# Nanobody substitutions against arsenite methyltransferase

The target is arsenite methyltransferase from the Terrabacteria group.

Target sequence: MGKLKRGEVVLDLGCGAGFDSLIAARQVGDTGRVISVDMTPAMLDKTLRGAQDLGLKNVEARLGYLETLPVEDSCIDVVISNGVINLTPDKVQAMREVWRVLKPGGRFRIADIIVHLPVPQSARDDIELWSG

Starting nanobody, numbered sequentially along the chain: QVQLQESGGGLVQAGGSLRLSCAASGTTVSRNNMGWYRQAPGKQREWVAGILPNGEIHYADFVKGRFTISRDNAKNTVFLQMNSLKPEDTAVYYCNRLPIGYSYWNDPWGKGTQVTVSS

Backbone model:
């Protein structure tokens, strides 16, 4: 697996506060795209706020679960993950979803940079992305 | 590419019911967050309901149990059952994939389907 290439479509599984998504968005550039998936609305909001602060327009946040990704078949060049698959209730189903969304020849990159257990930011009660 | 066709609107008296349909092509309703939106004259488009690929459902507060979103994956179609309709529900209703945040591009909106609730 090489570096992210300009123009690639990247899926960030369990994006958290969005650090990896924002780095990926810079690497793939304006012709590429990052889709950031998290089950926590507050984390998606942090990712989008970070993108806005950096002037990045190629980041899309989607509410979802790793076992049922809100992503079409065979449309992703690179799936990235920072340890979140270990936290899912059904790891086999999560991996099937990764396989499903990857283009032929696409790749999955697992970051093994977790030396200490990260403390996930707690989800806020009922912050709905749809409440206006 | 992606096409969403809304239908099922009409004129109905207050307290009545309508069932809206959204036939999709170029996208798979079971693979996307799908939602219903509405726009009354002179107002901004507002979200009504959403359904996630795993079947999880969300409603806007104003729905208060009167509407039910559902889908038929075999027909690639999303529905909105609207009961106990009120005059303030009068709007053009649209379906779309649930856009949250911003992205470099957006799906086009369909023509929508008019719902008119008379008092």
């Amino acid at each position: 697996m090489g570096k992210l290439k300009r123009g690639e479509v990247v899926l960030d599984l369990g994006c958290g506060a969005g650090f990896d998504s924002l780095i990926a968005a810079r690497q793939v550039g304006d012709t590429g795209r990052v889709i950031s998936v998290d089950m926590t609305p507050a984390m998606l909001d942090k990712t989008l706020r970070g993108a806005q602060d950096l002037g990045l327009k190629n980041v899309e946040a989607r509410l979802g679960y790793l076992e049922t990704l809100p992503v079409e078949d065979s449309c992703i060049d690179v799936v990235i993950s920072n340890g979140v698959i270990n936290l899912t209730p059904d790891k086999v189903q999560a991996m099937r979803e990764v396989w499903r969304v990857l283009k032929p020849g696409g790749r999955f990159r697992i970051a093994d940079i977790i030396v200490h257990l990260p403390v996930p930011q707690s989800a806020r009660d009922d912050i709905e992305l749809w409440s206006g | 590419q992606v096409q969403l066709q809304e239908s099922g609107g009409g004129l109905v008296q207050a307290g009545g019911s309508l069932r809206l349909s959204c036939a999709a092509s170029g996208t798979t309703v079971s693979r996307n967050n799908m939602g219903w939106y509405r726009q009354a004259p002179g107002k901004q488009r507002e979200w009504v309901a959403g359904i996630l690929p795993n079947g999880e459902i969300h409603y806007a507060d104003f729905v208060k149990g009167r509407f039910t979103i559902s889908r038929d994956n075999a027909k690639n179609t999303v529905f909105l059952q609207m009961n106990s309709l009120k005059p303030e529900d009068t709007a053009v209703y649209y379906c779309n994939r649930l856009p949250i945040g911003y992205s470099y591009w957006n799906d086009p909106w369909g023509k929508g389907t008019q719902v008119t609730v008379s008092s």

All structures here are models, so every effect on binding is a prediction rather than a measurement.

## The CDR1 and CDR3 loops

Trial 1 makes R31Q in CDR1, and predicted affinity falls sharply relative to the template, the best design so far and at this point the starting nanobody. The binder's R31 forms a salt bridge with target D73, lies against target R100 despite their like charges, and makes a backbone-to-backbone hydrogen bond with target V71. With glutamine, the model finds no reliable placement for the binder, so there are no new contacts to inspect. Glutamine is shorter and neutral, and losing the charge pair with D73 is a plausible cause.

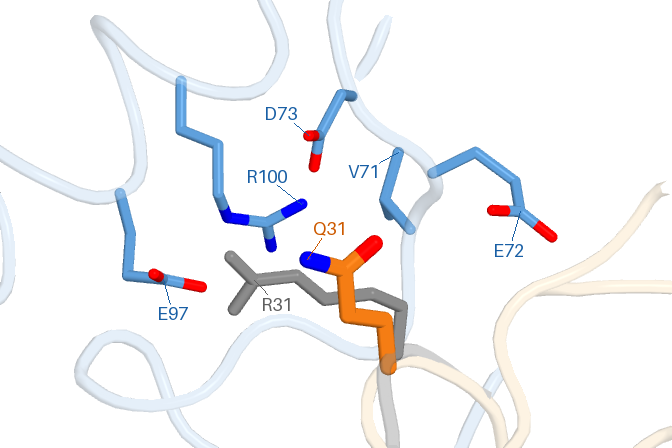
R31Q laid onto the earlier design's pose near target V71, D73 and R100, with the old side chain gray, the new one orange and target residues blue. These views use one predicted model apiece and draw its polar contacts as dashes; only those that persist from model to model count as bonds in the text.

Trial 2 makes W105R in CDR3, and the variant's modeled hold on the target is much looser than the template's. The tryptophan rests against target R33, whereas the arginine variant has no well-defined docking position. An aromatic ring is a good neighbor for an arginine, and a second positive charge generally is not. That may be the difficulty with CDR3 arranged as it is in this template, which stays unchanged.

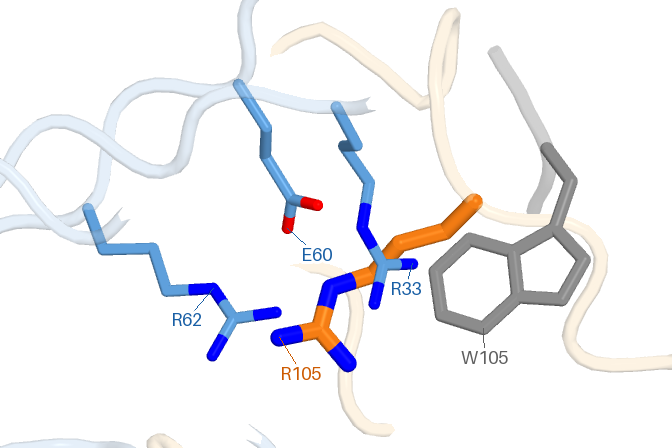
W105R overlaid on the earlier design's pose, with target R33, E60 and R62.

Trial 3 makes L98N, also in CDR3, and the predicted effect on binding is favorable. Neither the leucine nor the asparagine touches the target consistently, so the contacts do not explain the gain. A polar side chain here could influence how the loop sits, but that is conjecture. L98N enters the template.

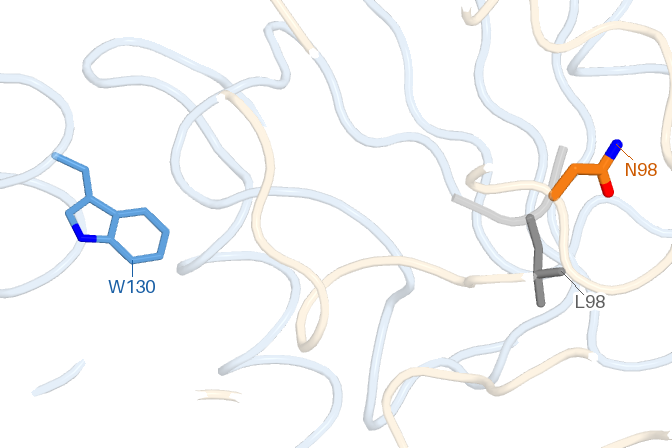
The L98N substitution, shown with target W130.

Trial 4 makes T27N in CDR1, and the computed grip on the target is tighter than before. The threonine hydrogen bonds to target E72, while the asparagine only grazes it. Elsewhere in the binder, R31 now leans against E72, and Y102 in CDR3 gains a hydrogen bond to the backbone of target A61. The benefit therefore seems indirect, with a local bond traded for a better fit at other positions. T27N is carried forward alongside L98N.

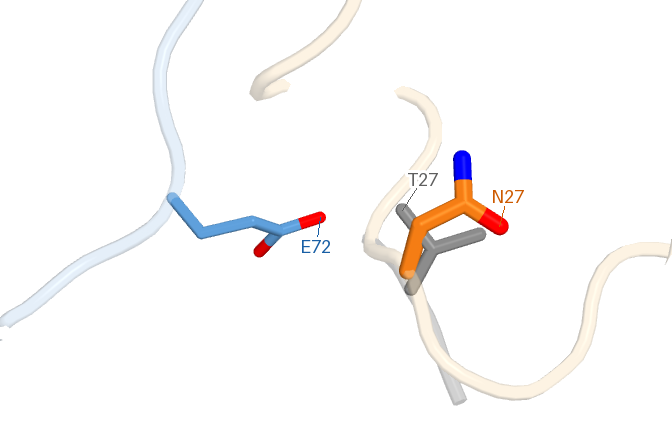
The T27N substitution beside target E72.

## Facing target L63 through P70

Trial 5 makes N33L in CDR1, which is predicted to leave the binder far less potent than the template at binding the target. The asparagine hydrogen bonds to the backbone of target L63, and the leucine variant cannot be placed on the target with confidence. A neighboring leucine on the target might seem to invite a hydrophobic partner, but the contact here is with its main chain. Leucine's side chain cannot make that bond and may leave a polar backbone group unsatisfied.

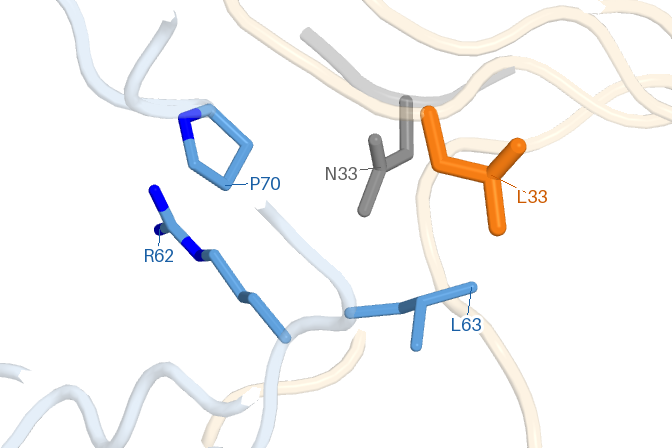
N33L laid onto the earlier design's pose, near target R62, L63 and P70.

Trial 6 makes N54W in CDR2, and predicted affinity drops steeply against the template. The asparagine nestles against target Y65 and T68, while the tryptophan leaves the binding arrangement unresolved. An indole can stack well with a tyrosine, but it needs room and the right angle. The likely reading is that this spot suits a compact side chain and cannot take so much bulk.

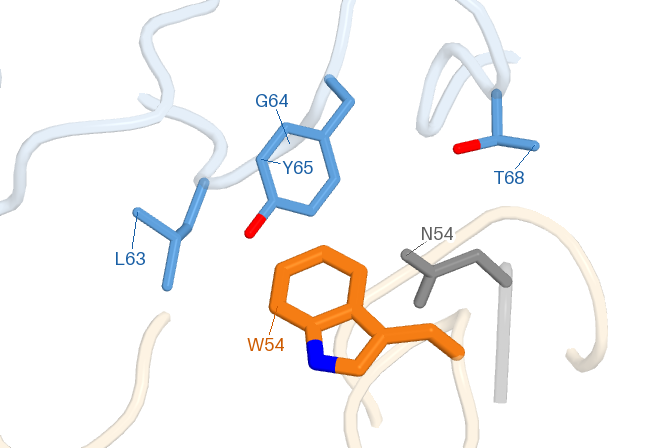
N54W in close-up, with target L63, G64, Y65 and T68.

Trial 7 makes P53R, next door in CDR2, and the modeled hold is looser than the template's. The proline sits against target P70. Arginine gives up that contact to lie along target T68, hydrogen bond to the backbone of L69 and form a salt bridge with E97, though it also approaches the positive R100. The binder's R97 picks up a salt bridge with target E72 as well.

Against those gains, binder T28 loses its hydrogen bonding to E72, and binder E56 no longer rests against target Y65. It looks as though reaching the new partners disturbs both CDR1 and CDR2, perhaps helped by the loss of proline's rigidity. The template keeps P53.

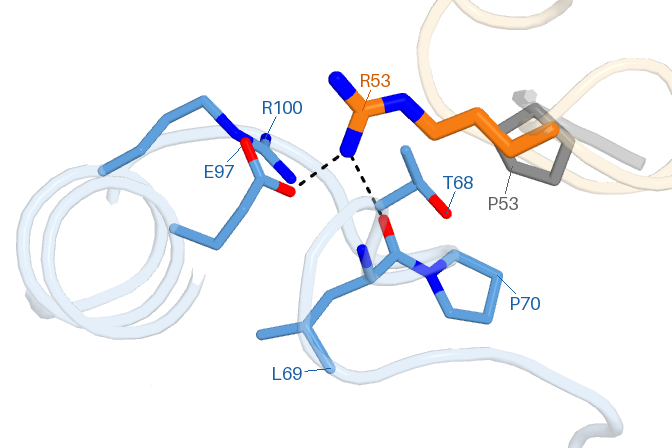
P53R among target T68, L69, P70, E97 and R100.

## The CDR1 and CDR2 contacts

Trial 8 makes R31F, and the predicted effect on binding is strongly detrimental. Phenylalanine stays in contact with target V71, E72 and R100, and it removes the like-charge pairing with R100. However, the salt bridge to D73 and the backbone hydrogen bond to V71 both disappear, as does the distant bond from binder Y102 to target A61. Covering the same surface with a ring appears to be a poor exchange for those polar interactions.

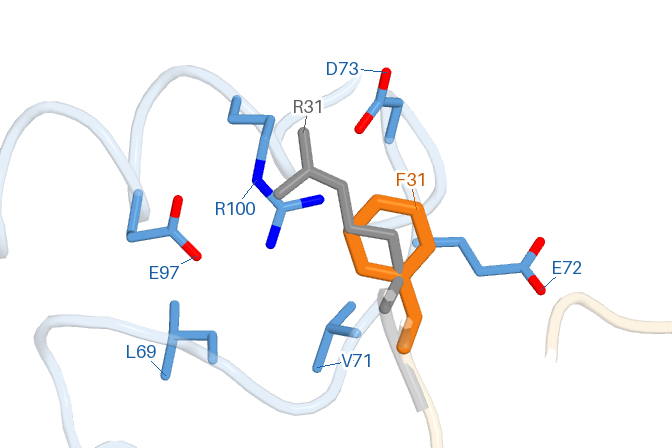
R31F with target V71, E72, D73 and R100.

Trial 9 makes R31Y, and the computed grip is much looser than the template's. Tyrosine preserves the backbone hydrogen bond to target V71 and the packing against E72 and R100, so the main interaction missing is the salt bridge to D73. Glutamine, phenylalanine and tyrosine differ in shape and polarity, but all lack arginine's charge. Together they suggest that pairing with D73 is worth more than any repulsion from R100, and R31 stays.

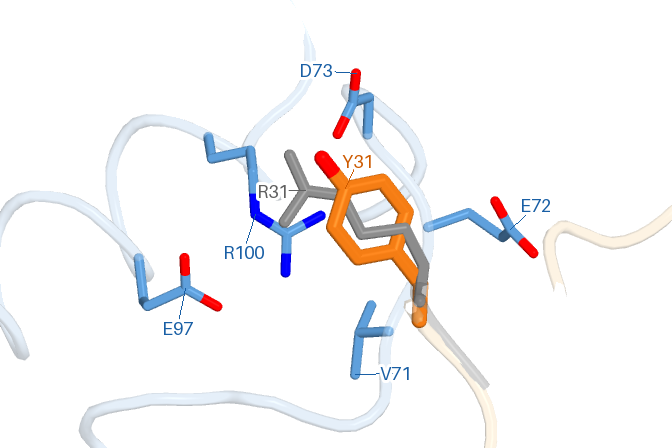
R31Y with target V71, E72, D73 and R100.

Trial 10 combines T28L in CDR1 with L52P in CDR2, and the pair is expected to make the binder far less potent at binding the target. In the template, T28 engages target E72 through side-chain and backbone hydrogen bonding, and L52 lies against target L63 and Y65. The variant yields no trustworthy complex. Leucine lacks threonine's hydroxyl, while proline shortens the hydrophobic reach and constrains the backbone. Either could be responsible, and this trial cannot separate them.

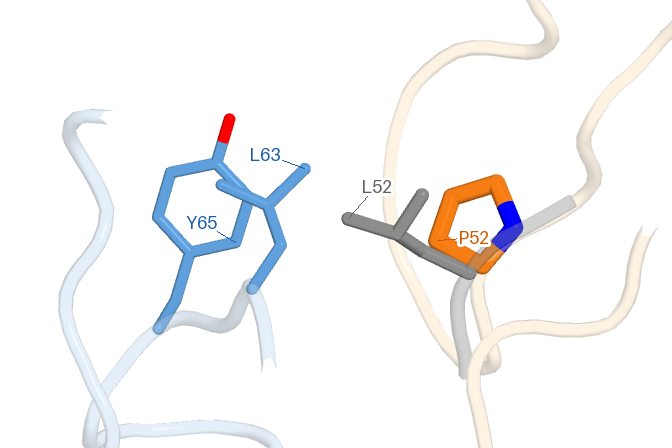
L52P laid onto the earlier design's pose, beside target L63 and Y65.

## CDR3 against the helix and strand

Trial 11 makes Y102V, and predicted affinity decreases relative to the template. The tyrosine lies against L44 on a target helix and hydrogen bonds to the backbone of A61 on a strand. Valine makes only glancing contact with target D45 and L48. Being short and nonpolar, it probably cannot reach far enough to offer a useful interaction in return, and it is not kept.

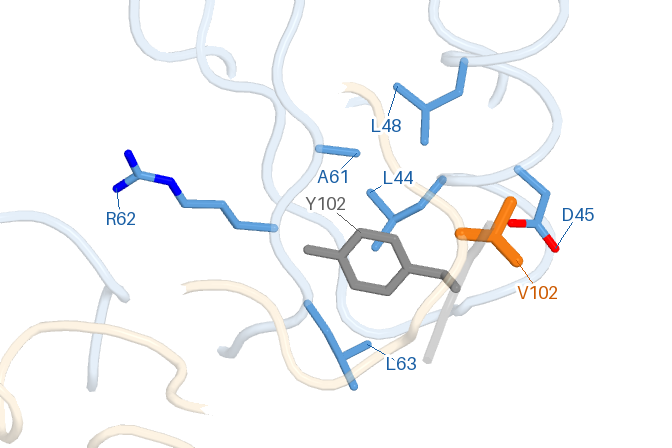
Y102V near target L44, D45, L48 and A61.

Trial 12 makes W105R on the template carrying T27N and L98N, and the modeled hold is firmer. In this background the tryptophan has no persistent contact with the target. Arginine lies along target E60 and R62 and forms a salt bridge with E60, although R62 shares its charge. The rest of CDR3 adjusts: Y104 leaves target L48 for P41, L44 and A61, Y102 loses its bond to A61, and binder R97 moves away from the like charge of R62.

This is the substitution that fared so badly in trial 2. There it removed a contact with target R33, whereas here it replaces an idle side chain. The intervening substitutions have apparently changed how CDR3 is presented, so the value of a residue depends on its background. W105R joins the template.

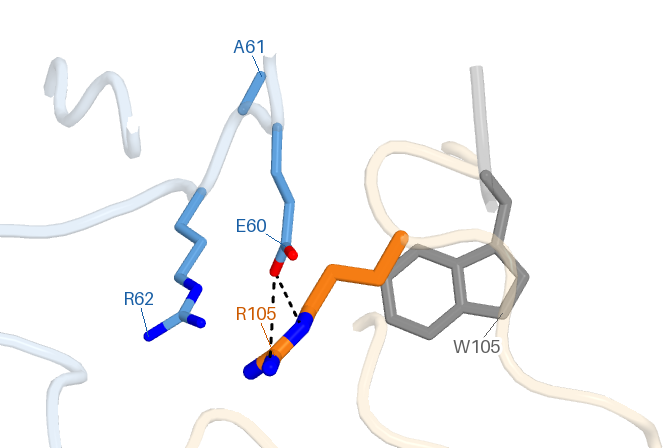
W105R with target E60, A61 and R62.

Trial 13 combines Y102R with Y104S, and the predicted effect on binding is severely detrimental. Position 102 exchanges contact with target P41 for a salt bridge to D45. Position 104, where tyrosine covered target P41, L44 and A61, loses any lasting contact as serine. The binder shifts on the target, with its R97 gaining a salt bridge to target E72 and its T28 losing the backbone bond to that residue. Uncovering the hydrophobic patch is a likely cost, though this pair alone cannot establish it.

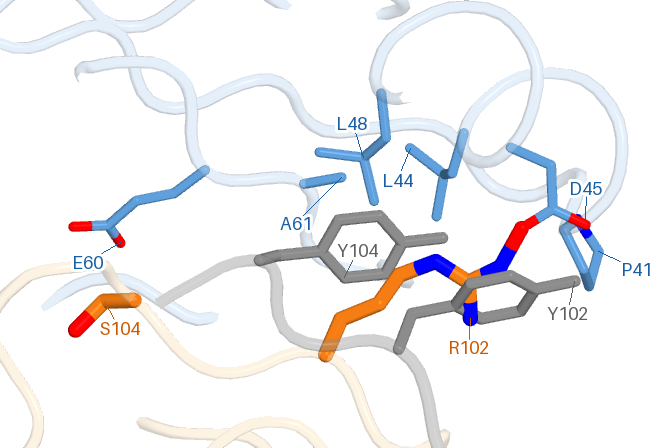
Y102R and Y104S with the old binder laid onto the new pose, near target P41, L44, D45 and A61.

Trial 14 combines Y102R with Y104W, and the computed grip is tighter than the template's. R102 again trades target P41 for the salt bridge with D45. Tryptophan keeps the tyrosine's contacts with target P41, L44 and A61, extends to L48 and L63, and hydrogen bonds to D45, while binder I100 lets go of L63.

This variant differs from that of trial 13 only at position 104, so tryptophan is clearly favored over serine there. Its broad ring seems to suit the hydrophobic patch, with an NH available for the acidic edge. The gain over the template still belongs to the pair, since neither substitution is tested alone, and both are carried forward.

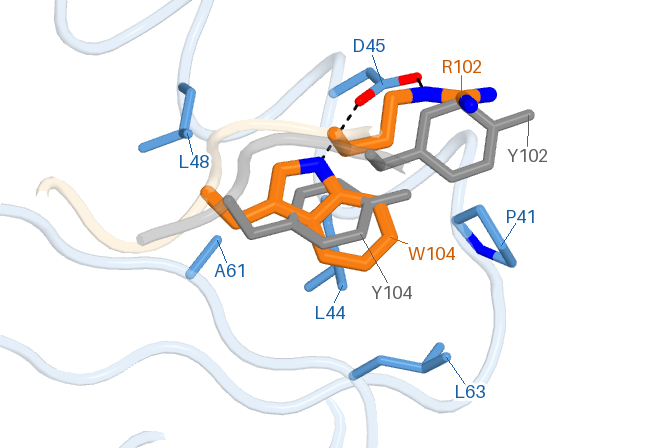
Y102R and Y104W with target P41, L44, D45, L48, A61 and L63.

Trial 15 combines N33D in CDR1 with I100S in CDR3, and the binder is predicted to become far less potent at binding the target. In the template, N33 hydrogen bonds to the backbone of target L63 and I100 rests against target P41. The variant has no dependable bound position. Aspartate keeps asparagine's size but lacks its amide donor, and serine removes most of isoleucine's hydrophobic surface. The result fits the idea from N33L that the amide matters, but I100S could equally account for it.

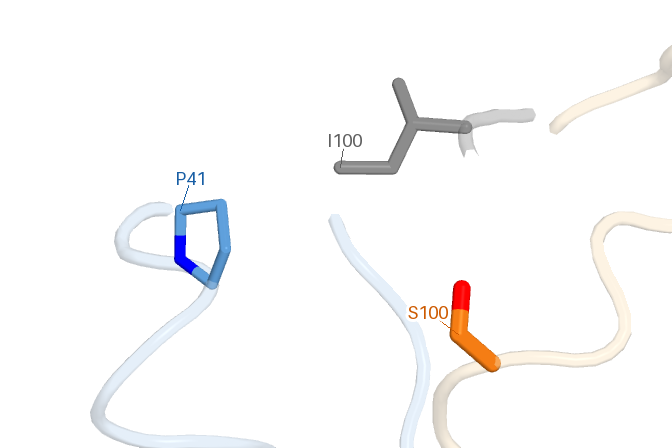
I100S overlaid on the earlier design's pose, beside target P41.

## The assembled interface

The best design overall comes from trial 14 and carries T27N, L98N, Y102R, Y104W and W105R. It is predicted to bind far better than the starting nanobody, and its interface is modeled with confidence.

Final sequence: QVQLQESGGGLVQAGGSLRLSCAASGNTVSRNNMGWYRQAPGKQREWVAGILPNGEIHYADFVKGRFTISRDNAKNTVFLQMNSLKPEDTAVYYCNRNPIGRSWRNDPWGKGTQVTVSS

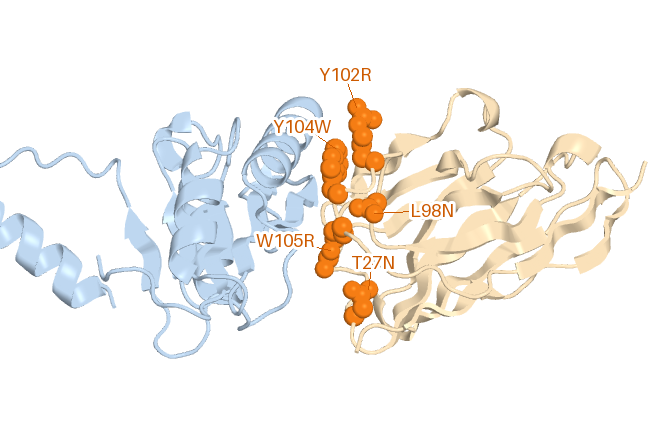
The whole final complex, with the target pale blue, the binder pale orange and the side chains that differ from the start as orange spheres.

At the target's acidic loop, the predictions favor a long, positive side chain at binder position 31 to pair with D73, with binder T28 and N32 hydrogen bonding to target E72. In the middle, they favor keeping the binder's N33 amide against the target's L63 backbone. CDR2 fits target L63, Y65, T68 and P70 through the hydrophobic L52, the rigid P53 and the compact N54, with binder E56 hydrogen bonding to Y65.

For CDR3, the models favor a large aromatic at position 104 over target P41, L44, L48, A61 and L63, with binder P99 and I100 adding nonpolar contact. Arginines at 102 and 105 meet target D45 and E60, although the first is supported only together with W104 and the second only once N27 and N98 are present. Those asparagines seem to help indirectly.

The predictions argue against neutralizing position 31, putting leucine at 33, adding bulk at 53 or 54, and shrinking 102 or 104. They also caution against judging a substitution by a new salt bridge alone, since what it displaces elsewhere may matter more.